The surface this antibody covered was a hydrophobic patch on the target's helices, edged with charged side chains and running into a neighbouring loop. The target was the HTH CENPB-type domain of human Tigger transposable element-derived protein 7, and the binder was an Fv, made of VH and VL chains.

Target: KRKRTTGAKYGDVDDAVYMWYQQKRSAGVPVRGVELQAAAERFARCFGRTDFKASTGWLFRFRNRHAIGNRK

Starting design: VH: EVQLVQSGAEVKKPGASVKVSCKASGYSFDDIVYHWVRQAPGQGLEWIGGILPEIGNTKYRQKFQGRVTMTADTSTSTVYMELSSLRSEDTAVYYCARDDTDDDGYRYTHSLGVWGQGTLVTVSS VL: DVQVTQSPSSLSASVGDRVTITCRSSQSTYYSNGIYYVSWYLHKPGKAPQLLIYEASKRASGVPDRFSGSGSGTDFTLTISSLQPEDFATYYCMQYYSRLLTFGQGTKVEIK

Predicted structure:
């Protein structure tokens, strides 16, 4: 069974943030970049990812991974 | 004071599924991870998995992957664990338990301070 | 996955004895925040487990002073300074690592 080589180090944080984002969007709630970063930091604490940082670089890569960033 | 109250004992045949509920009261429900732990007769405690109710995000012990499903209903403050394709070795007391935070509520301690009373699941032909 | 082994598997003791139980993990689970997420539980038949110690050395609320925890790296210890009648039970250590919770196999403390 082949391990995925393209997964992020913090795939569990990434998955949680995306799940949270989808739920906000399906409820009609807009989500800003700083809110994505705050959610990522919160889920990282919850999951014991003490070395995780939701930098602007992380935010950029997160949006690219999930095809987020369409015009308003 | 936080309490976890579980559904009653179940008797099942091999191949069936069981769904155990765990209702939380006393504190906020959504932002705390809830865990399921079992103890088979003569055996130690075994962690099955956990769920973060706010978003339904789950993590399972590999040996249960594919057979266990954990869900949460935030409107009733209840978590559920469903275990399918039951075998006799799944006979156990199943506990739900809640992760803890420090006194300020900001930092998770990743320890299990609040436990349900346990639900006996018996699998026999 | 992290393996967690307790020692001894069982012991016999008298009321008033000092009891020491060790917990060893297969690898160090040091976190960058300086915390070891190791906890200890007391379990009696027919009852839910009870948290005694968290973060290796901190006593949970309401737990008597006779219970203490220590350790670092891969080796952790639960000490009961003076065993009481209600302390005859099975004790488990648990290690949190990468969202996985791993219990030791347990240590049964029996009356001599």
């Amino acid at each position: 069974k082949r391990k995925r080589t393209t997964g992020a180090k913090y795939g569990d944080v990434d998955d949680a943030v995306y799940m949270w984002y989808q739920q906000k969007r399906s409820a009609g709630v807009p989500v800003r970049g700083v809110e994505l970063q705050a959610a990522a930091e919160r889920f990282a604490r919850c999951f014991g990812r003490t070395d995780f940082k939701a930098s602007t670089g992380w935010l950029f890569r997160f949006r690219n991974r999930h095809a987020i960033g369409n015009r308003k | 004071e936080v309490q976890l109250v579980q559904s009653g004992a179940e008797v099942k045949k091999p191949g069936a599924s069981v769904k155990v509920s765990c209702k939380a009261s006393g504190y906020s429900f959504d932002d705390i991870v809830y865990h399921w732990v079992r103890q088979a007769p003569g055996q130690g405690l075994e962690w099955i998995g956990g769920i973060l109710p706010e978003i339904g995000n789950t993590k399972y012990r590999q040996k249960f992957q594919g057979r266990v499903t954990m869900t949460a209903d935030t409107s009733t403050s209840t978590v559920y664990m469903e275990l399918s394709s039951l075998r006799s070795e799944d006979t156990a007391v199943y506990y739900c338990a809640r992760d803890d935070t420090d006194d300020d509520g900001y930092r998770y301690t990743h320890s299990l301070g609040v436990w349900g009373q346990g639900t006996l699941v018996t699998v026999s032909s | 996955d992290v393996q967690v082994t307790q020692s001894p598997s069982s012991l016999s003791a008298s009321v008033g004895d000092r009891v020491t139980i060790t917990c060893r993990s297969s690898q160090s689970t040091y976190y960058s925040n300086g915390i070891y997420y190791v906890s200890w539980y007391l379990h009696k038949p027919g009852k839910a487990p009870q948290l005694l110690i968290y973060e290796a050395s901190k006593r949970a609320s309401g737990v008597p002073d006779r219970f203490s925890g220590s350790g670092s790296g891969t080796d952790f210890t639960l000490t009961i300074s003076s065993l009481q009648p209600e302390d005859f039970a099975t004790y488990y250590c648990m290690q949190y690592y990468s969202r996985l919770l791993t219990f030791g196999q347990g240590t049964k403390v029996e009356i001599k």

Every structure and change in binding here was computed, not measured. Residues are numbered sequentially along each chain, without an antibody numbering scheme.

At the start, VH Leu52 and Ile55 in CDR-H2 covered the patch around target Phe43, while CDR-H3 tyrosines lay against target Arg45. VL reached the loop around target Arg49 and Thr50.

## Round 1: VH 31 and VL 96

Swapping VH Asp31 to Glu and VL Tyr96 to Phe gave a stronger predicted binder. The longer Glu reached target Arg42, where Asp had made no steady contact. Phe, lacking the hydroxyl, gave up a hydrogen bond to the backbone of target Phe47 and rested on Gly48. Either mutation could have helped, and both were carried forward.

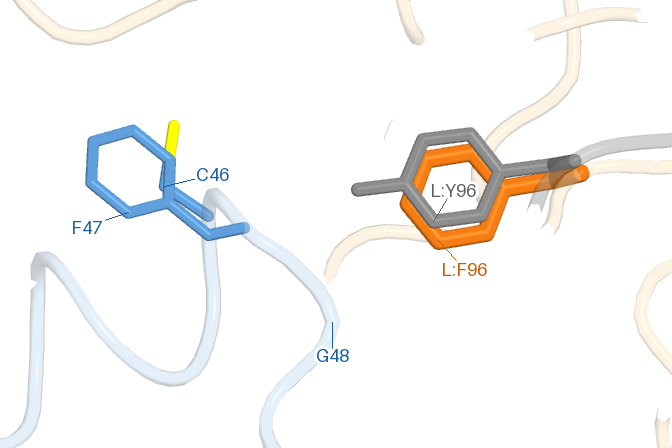
VL Tyr96 to Phe beside target Phe47 and Gly48, with the old side chain gray, the new one orange and target residues blue. Dashes in these pictures mark polar contacts in a single prediction; the discussion ignores those that don't recur across predictions.

## Round 2: VH 54 and VH 110

With VH Glu54 to His and VH His110 to Glu, predicted binding was probably diminished. His54 traded a salt bridge with target Arg42 for contacts with Trp20 and Gln23. Glu110 replaced a hydrogen bond to the backbone of target Arg45 with salt bridges to Arg42 and Arg45. The antibody also sat differently, obscuring the cause, and neither mutation was kept.

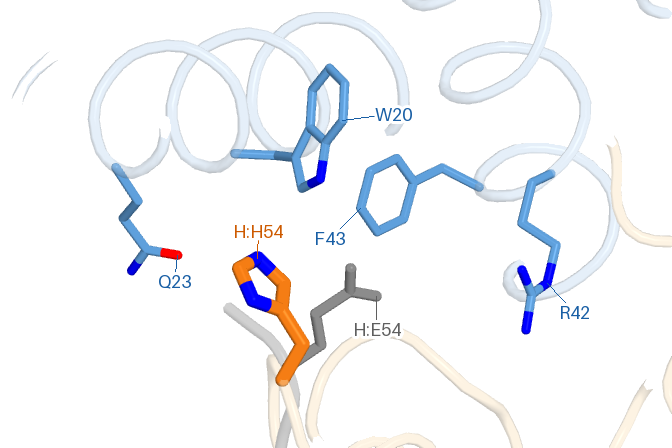
VH Glu54 to His among target Trp20, Gln23, Arg42 and Phe43.

## Round 3: VL 31 and VL 98

For the variant with VL Tyr31 to Asn and VL Ser98 to Asp, modelled binding improved. Asn touched target Thr50 as Tyr had, while Asp formed a salt bridge with target Arg49, which Ser had only grazed. The charge pairing was a plausible gain, but could not be separated from the smaller side chain at VL 31. Both mutations stayed.

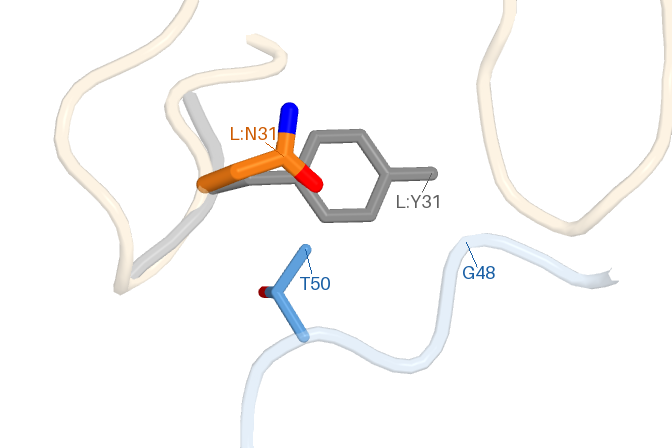
VL Tyr31 to Asn near target Gly48 and Thr50.

## Round 4: VH 31 and VL 98

Under VH Glu31 to Asp and VL Asp98 to Tyr, predicted binding was preserved. The shorter Asp hardly reached target Arg42, and Tyr replaced the salt bridge with packing against target Gly48 and Arg49. That packing may have offset the losses. The best design so far stayed unchanged.

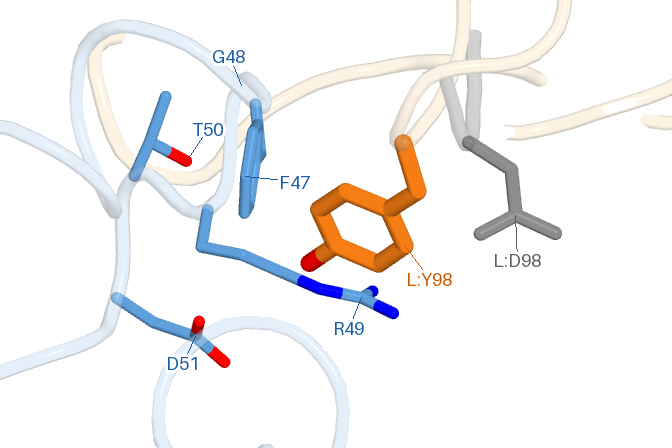
VL Asp98 to Tyr beside target Gly48 and Arg49.

## Round 5: VH 31 and VL 96

With VH Glu31 to Asp and VL Phe96 to Leu in place, the binder was predicted to underperform the best design so far. Asp again fell short of target Arg42, and Leu only brushed target Gly48. Glycine leaves its backbone exposed, and a flat ring may cover it better than a branched chain. The pair was dropped.

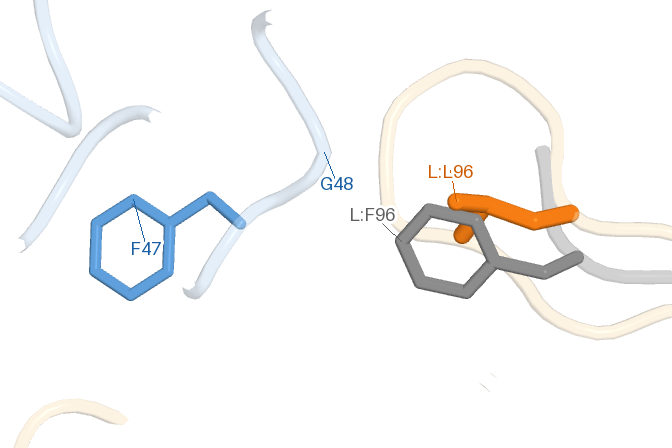
VL Phe96 to Leu near target Phe47 and Gly48.

## Round 6: VH 55

Swapping VH Ile55 to Val strengthened predicted binding, and this became the best design so far. Val touched the same target residues as Ile: Ala16, Met19, Trp20 and Phe43. Elsewhere, VL Arg99 gained packing against target Asp12. The mutation came alone and so earned the credit, though the contacts gave no clear reason. Perhaps a side chain one carbon smaller fitted the patch more easily.

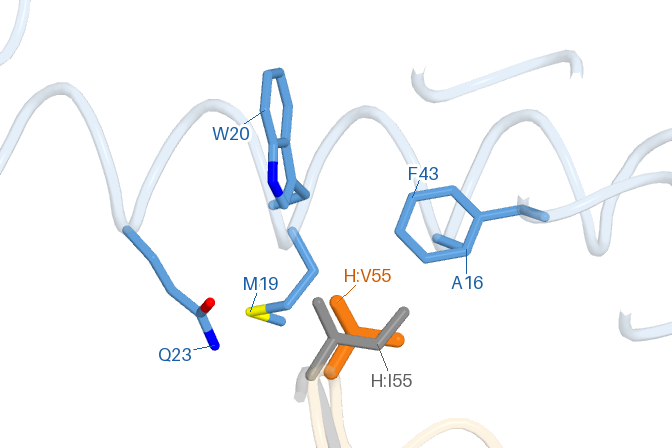
VH Ile55 to Val among target Ala16, Met19, Trp20 and Phe43.

## Round 7: VH 57 and VL 31

In the presence of VH Asn57 to Asp and VL Asn31 to Tyr, computed binding was diminished, and both were discarded. Each position kept its partner, target Phe47 and Thr50 respectively, but VL Ser32 lost a hydrogen bond to the Thr50 backbone. The cost may have come from placing a charge against a hydrophobic ring, or from bulky Tyr disturbing its neighbour.

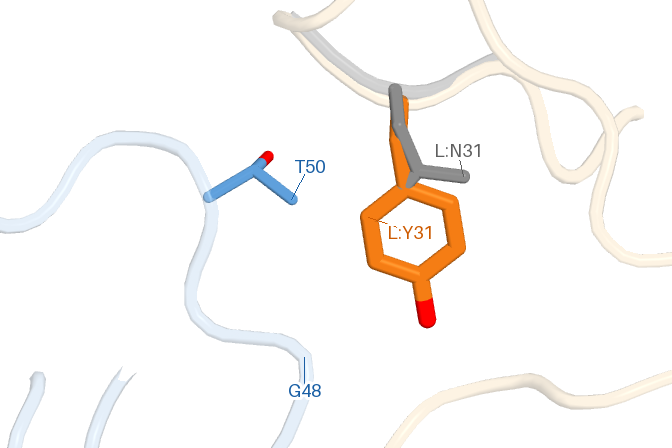
VL Asn31 to Tyr near target Gly48 and Thr50.

## Round 8: VL 96 and VL 98

For the variant with VL Phe96 to Ser and VL Asp98 to Tyr, predicted binding deteriorated sharply. Little Ser lost touch with target Gly48, while Tyr again exchanged the salt bridge to target Arg49 for packing. Since Tyr98 had been tolerated in round 4, losing the ring at VL 96 was the likelier cause. Neither was kept.

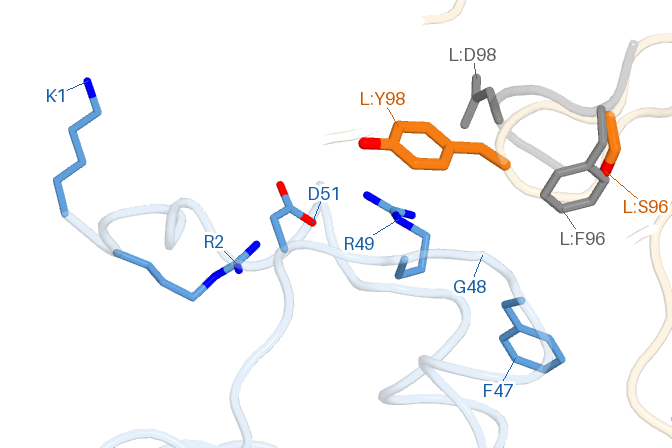
VL Phe96 to Ser and Asp98 to Tyr, with target Phe47, Gly48 and Arg49.

## Round 9: VL 31 and VL 99

Modelled binding under VL Asn31 to His and VL Arg99 to Phe was severely impaired, and the pair was dropped. His stayed against target Thr50. Arg had spanned target Asp12, Phe47 and Arg49, forming a salt bridge with Asp12, whereas Phe touched only Phe47. Losing that bridge probably outweighed any relief from removing a positive charge near target Arg49.

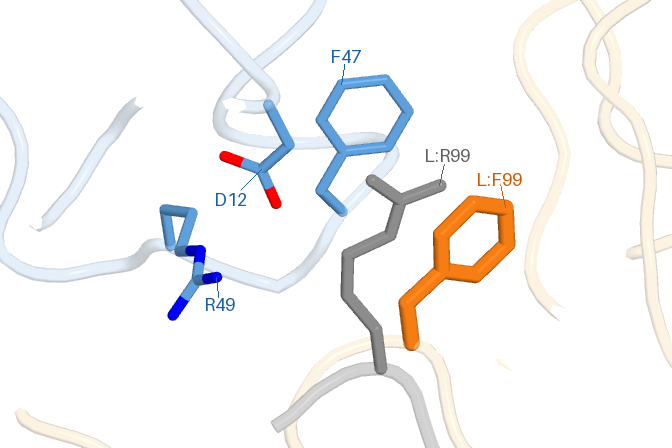
VL Arg99 to Phe, with target Asp12, Phe47 and Arg49.

## Round 10: VL 98

With VL Asp98 to Glu in place, the binder roughly matched the best design so far in predicted binding. Glu kept the negative charge but made only glancing contact with target Arg49, suggesting that this salt bridge was dispensable. Asp was retained.

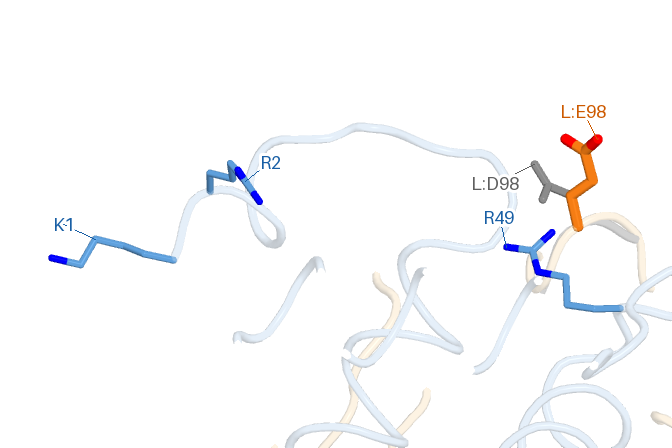
VL Asp98 to Glu, with target Lys1, Arg2 and Arg49.

## Round 11: VH 55 and VH 106

Swapping VH Val55 to Trp and VH Tyr106 to Asp left a far weaker predicted binder, which was set aside. Val had fitted the hydrophobic patch, and Tyr had lain against target Arg45. The variant could not be placed reliably on the target, so crowding by Trp and loss of the Tyr ring remained only possible explanations.

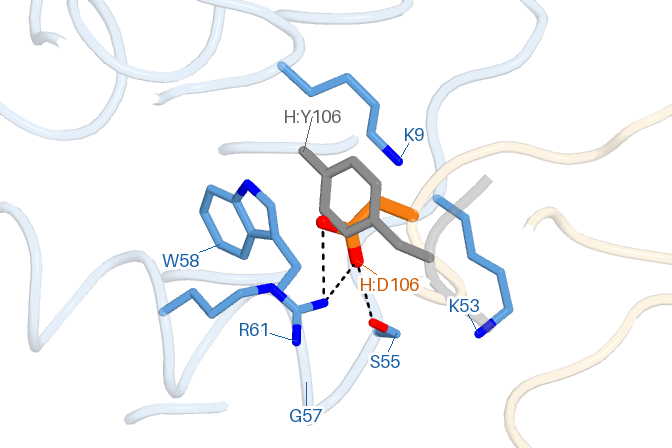
VH Tyr106 to Asp, with the old binder laid onto the new pose near target Lys53, Trp58 and Arg61.

## Round 12: VH 106 and VL 99

In the presence of VH Tyr106 to Gln and VL Arg99 to Met, computed binding was greatly diminished. Gln lost the contact with target Arg45. Met touched target Phe47 and made a backbone hydrogen bond with it, but had no charge to pair with Asp12. Either loss could have mattered, and neither mutation survived.

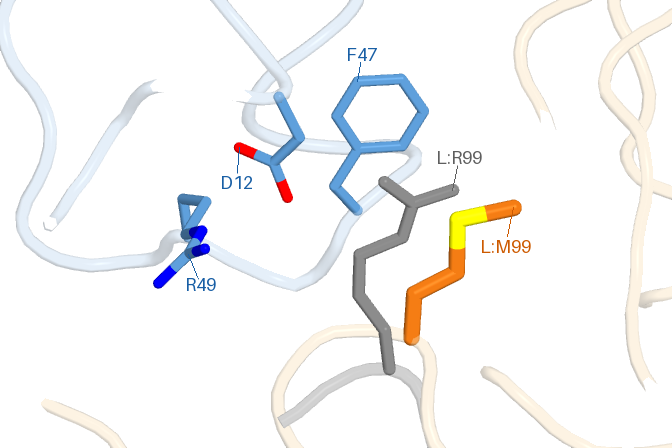
VL Arg99 to Met, with target Asp12, Phe47 and Arg49.

## Round 13: VH 31 and VL 96

For the variant with VH Glu31 to Asp and VL Phe96 to Tyr, predicted binding deteriorated, so this reversal of round 1 was dropped. Tyr still covered target Gly48 and regained its hydrogen bond to the Phe47 backbone. Asp scarcely reached target Arg42, making it the more obvious suspect, although it had been tolerated in round 4.

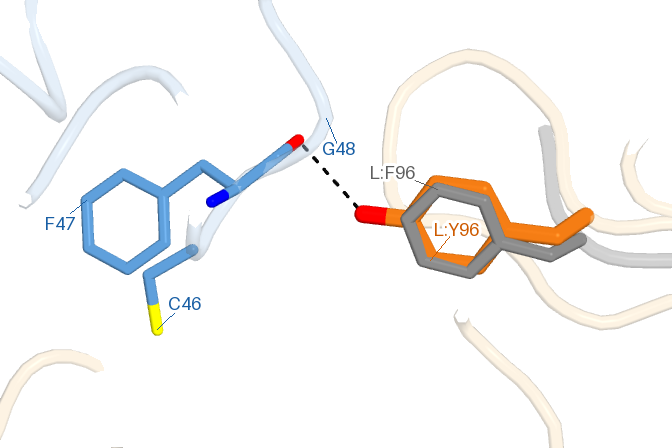
VL Phe96 to Tyr beside target Cys46, Phe47 and Gly48.

## Round 14: VH 101 and VL 96

Under VH Thr101 to Val and VL Phe96 to Tyr, modelled binding was preserved. Neither Thr nor Val steadily touched the target, and Tyr made the same contacts as in round 13. Unless Val compensated indirectly, either aromatic ring suited VL 96. The best design so far was retained.

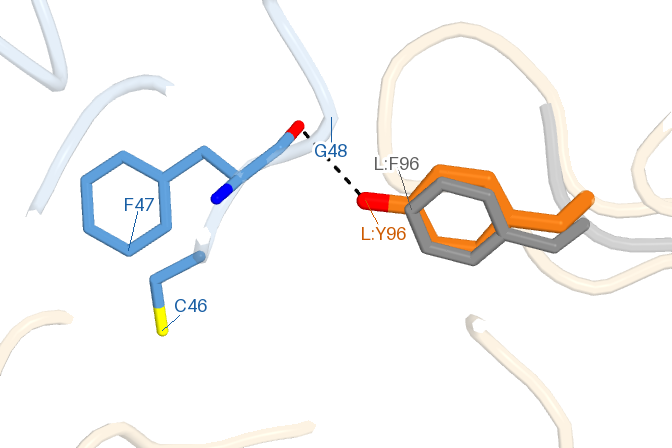
VL Phe96 to Tyr near target Phe47 and Gly48.

## Round 15: VL 33

With VL Asn33 to Ser in place, the binder was predicted to roughly match the best design so far. Ser largely withdrew from target Thr50, while VL Ser32 lost a hydrogen bond to that residue and gained one to target Asp51. The exchange may have balanced out, and Asn stayed.

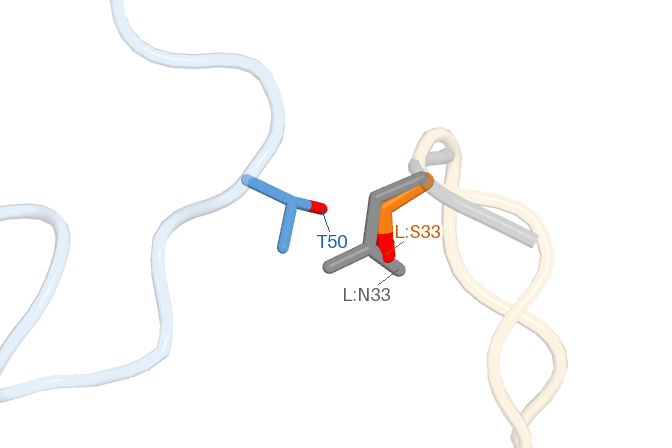
VL Asn33 to Ser beside target Thr50.

## What this target wants

The overall best design came from round 6 and was predicted to bind far better than the start. It carried VH Asp31 to Glu and Ile55 to Val, plus VL Tyr31 to Asn, Tyr96 to Phe and Ser98 to Asp.

Final design: VH: EVQLVQSGAEVKKPGASVKVSCKASGYSFDEIVYHWVRQAPGQGLEWIGGILPEVGNTKYRQKFQGRVTMTADTSTSTVYMELSSLRSEDTAVYYCARDDTDDDGYRYTHSLGVWGQGTLVTVSS VL: DVQVTQSPSSLSASVGDRVTITCRSSQSTYNSNGIYYVSWYLHKPGKAPQLLIYEASKRASGVPDRFSGSGSGTDFTLTISSLQPEDFATYYCMQFYDRLLTFGQGTKVEIK

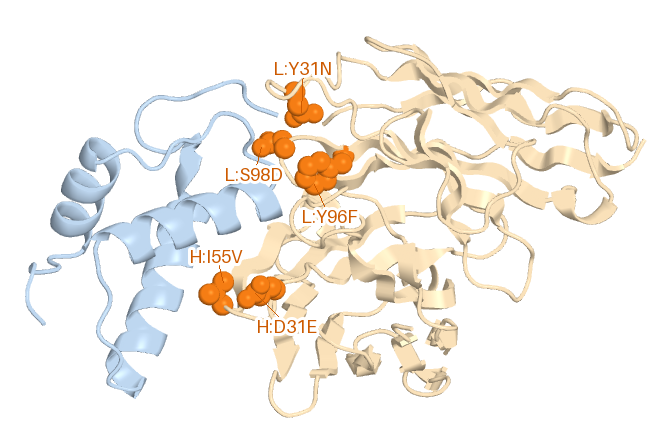
The final complex, with the target pale blue, the binder pale orange and side chains that differ from the start as orange spheres.

The predictions favored compact hydrophobic cover for the patch around target Trp20 and Phe43, with Val at VH 55 beside the untested VH Leu52. Around it, they favored an aromatic ring at VL 96 over target Gly48, Arg at VL 99 paired with target Asp12, and Tyr at VH 106 against target Arg45. Those preferences were inferred from paired mutations, as were the more tentative ones for Glu at VH 31 and Asn at VL 31. VL 33 and VL 98 were more forgiving.

The changes to avoid appeared to be great bulk at VH 55, removing the rings at VL 96 or VH 106, and neutralizing VL 99. Despite the target's many arginines, adding acidic residues was no dependable route to better predicted binding.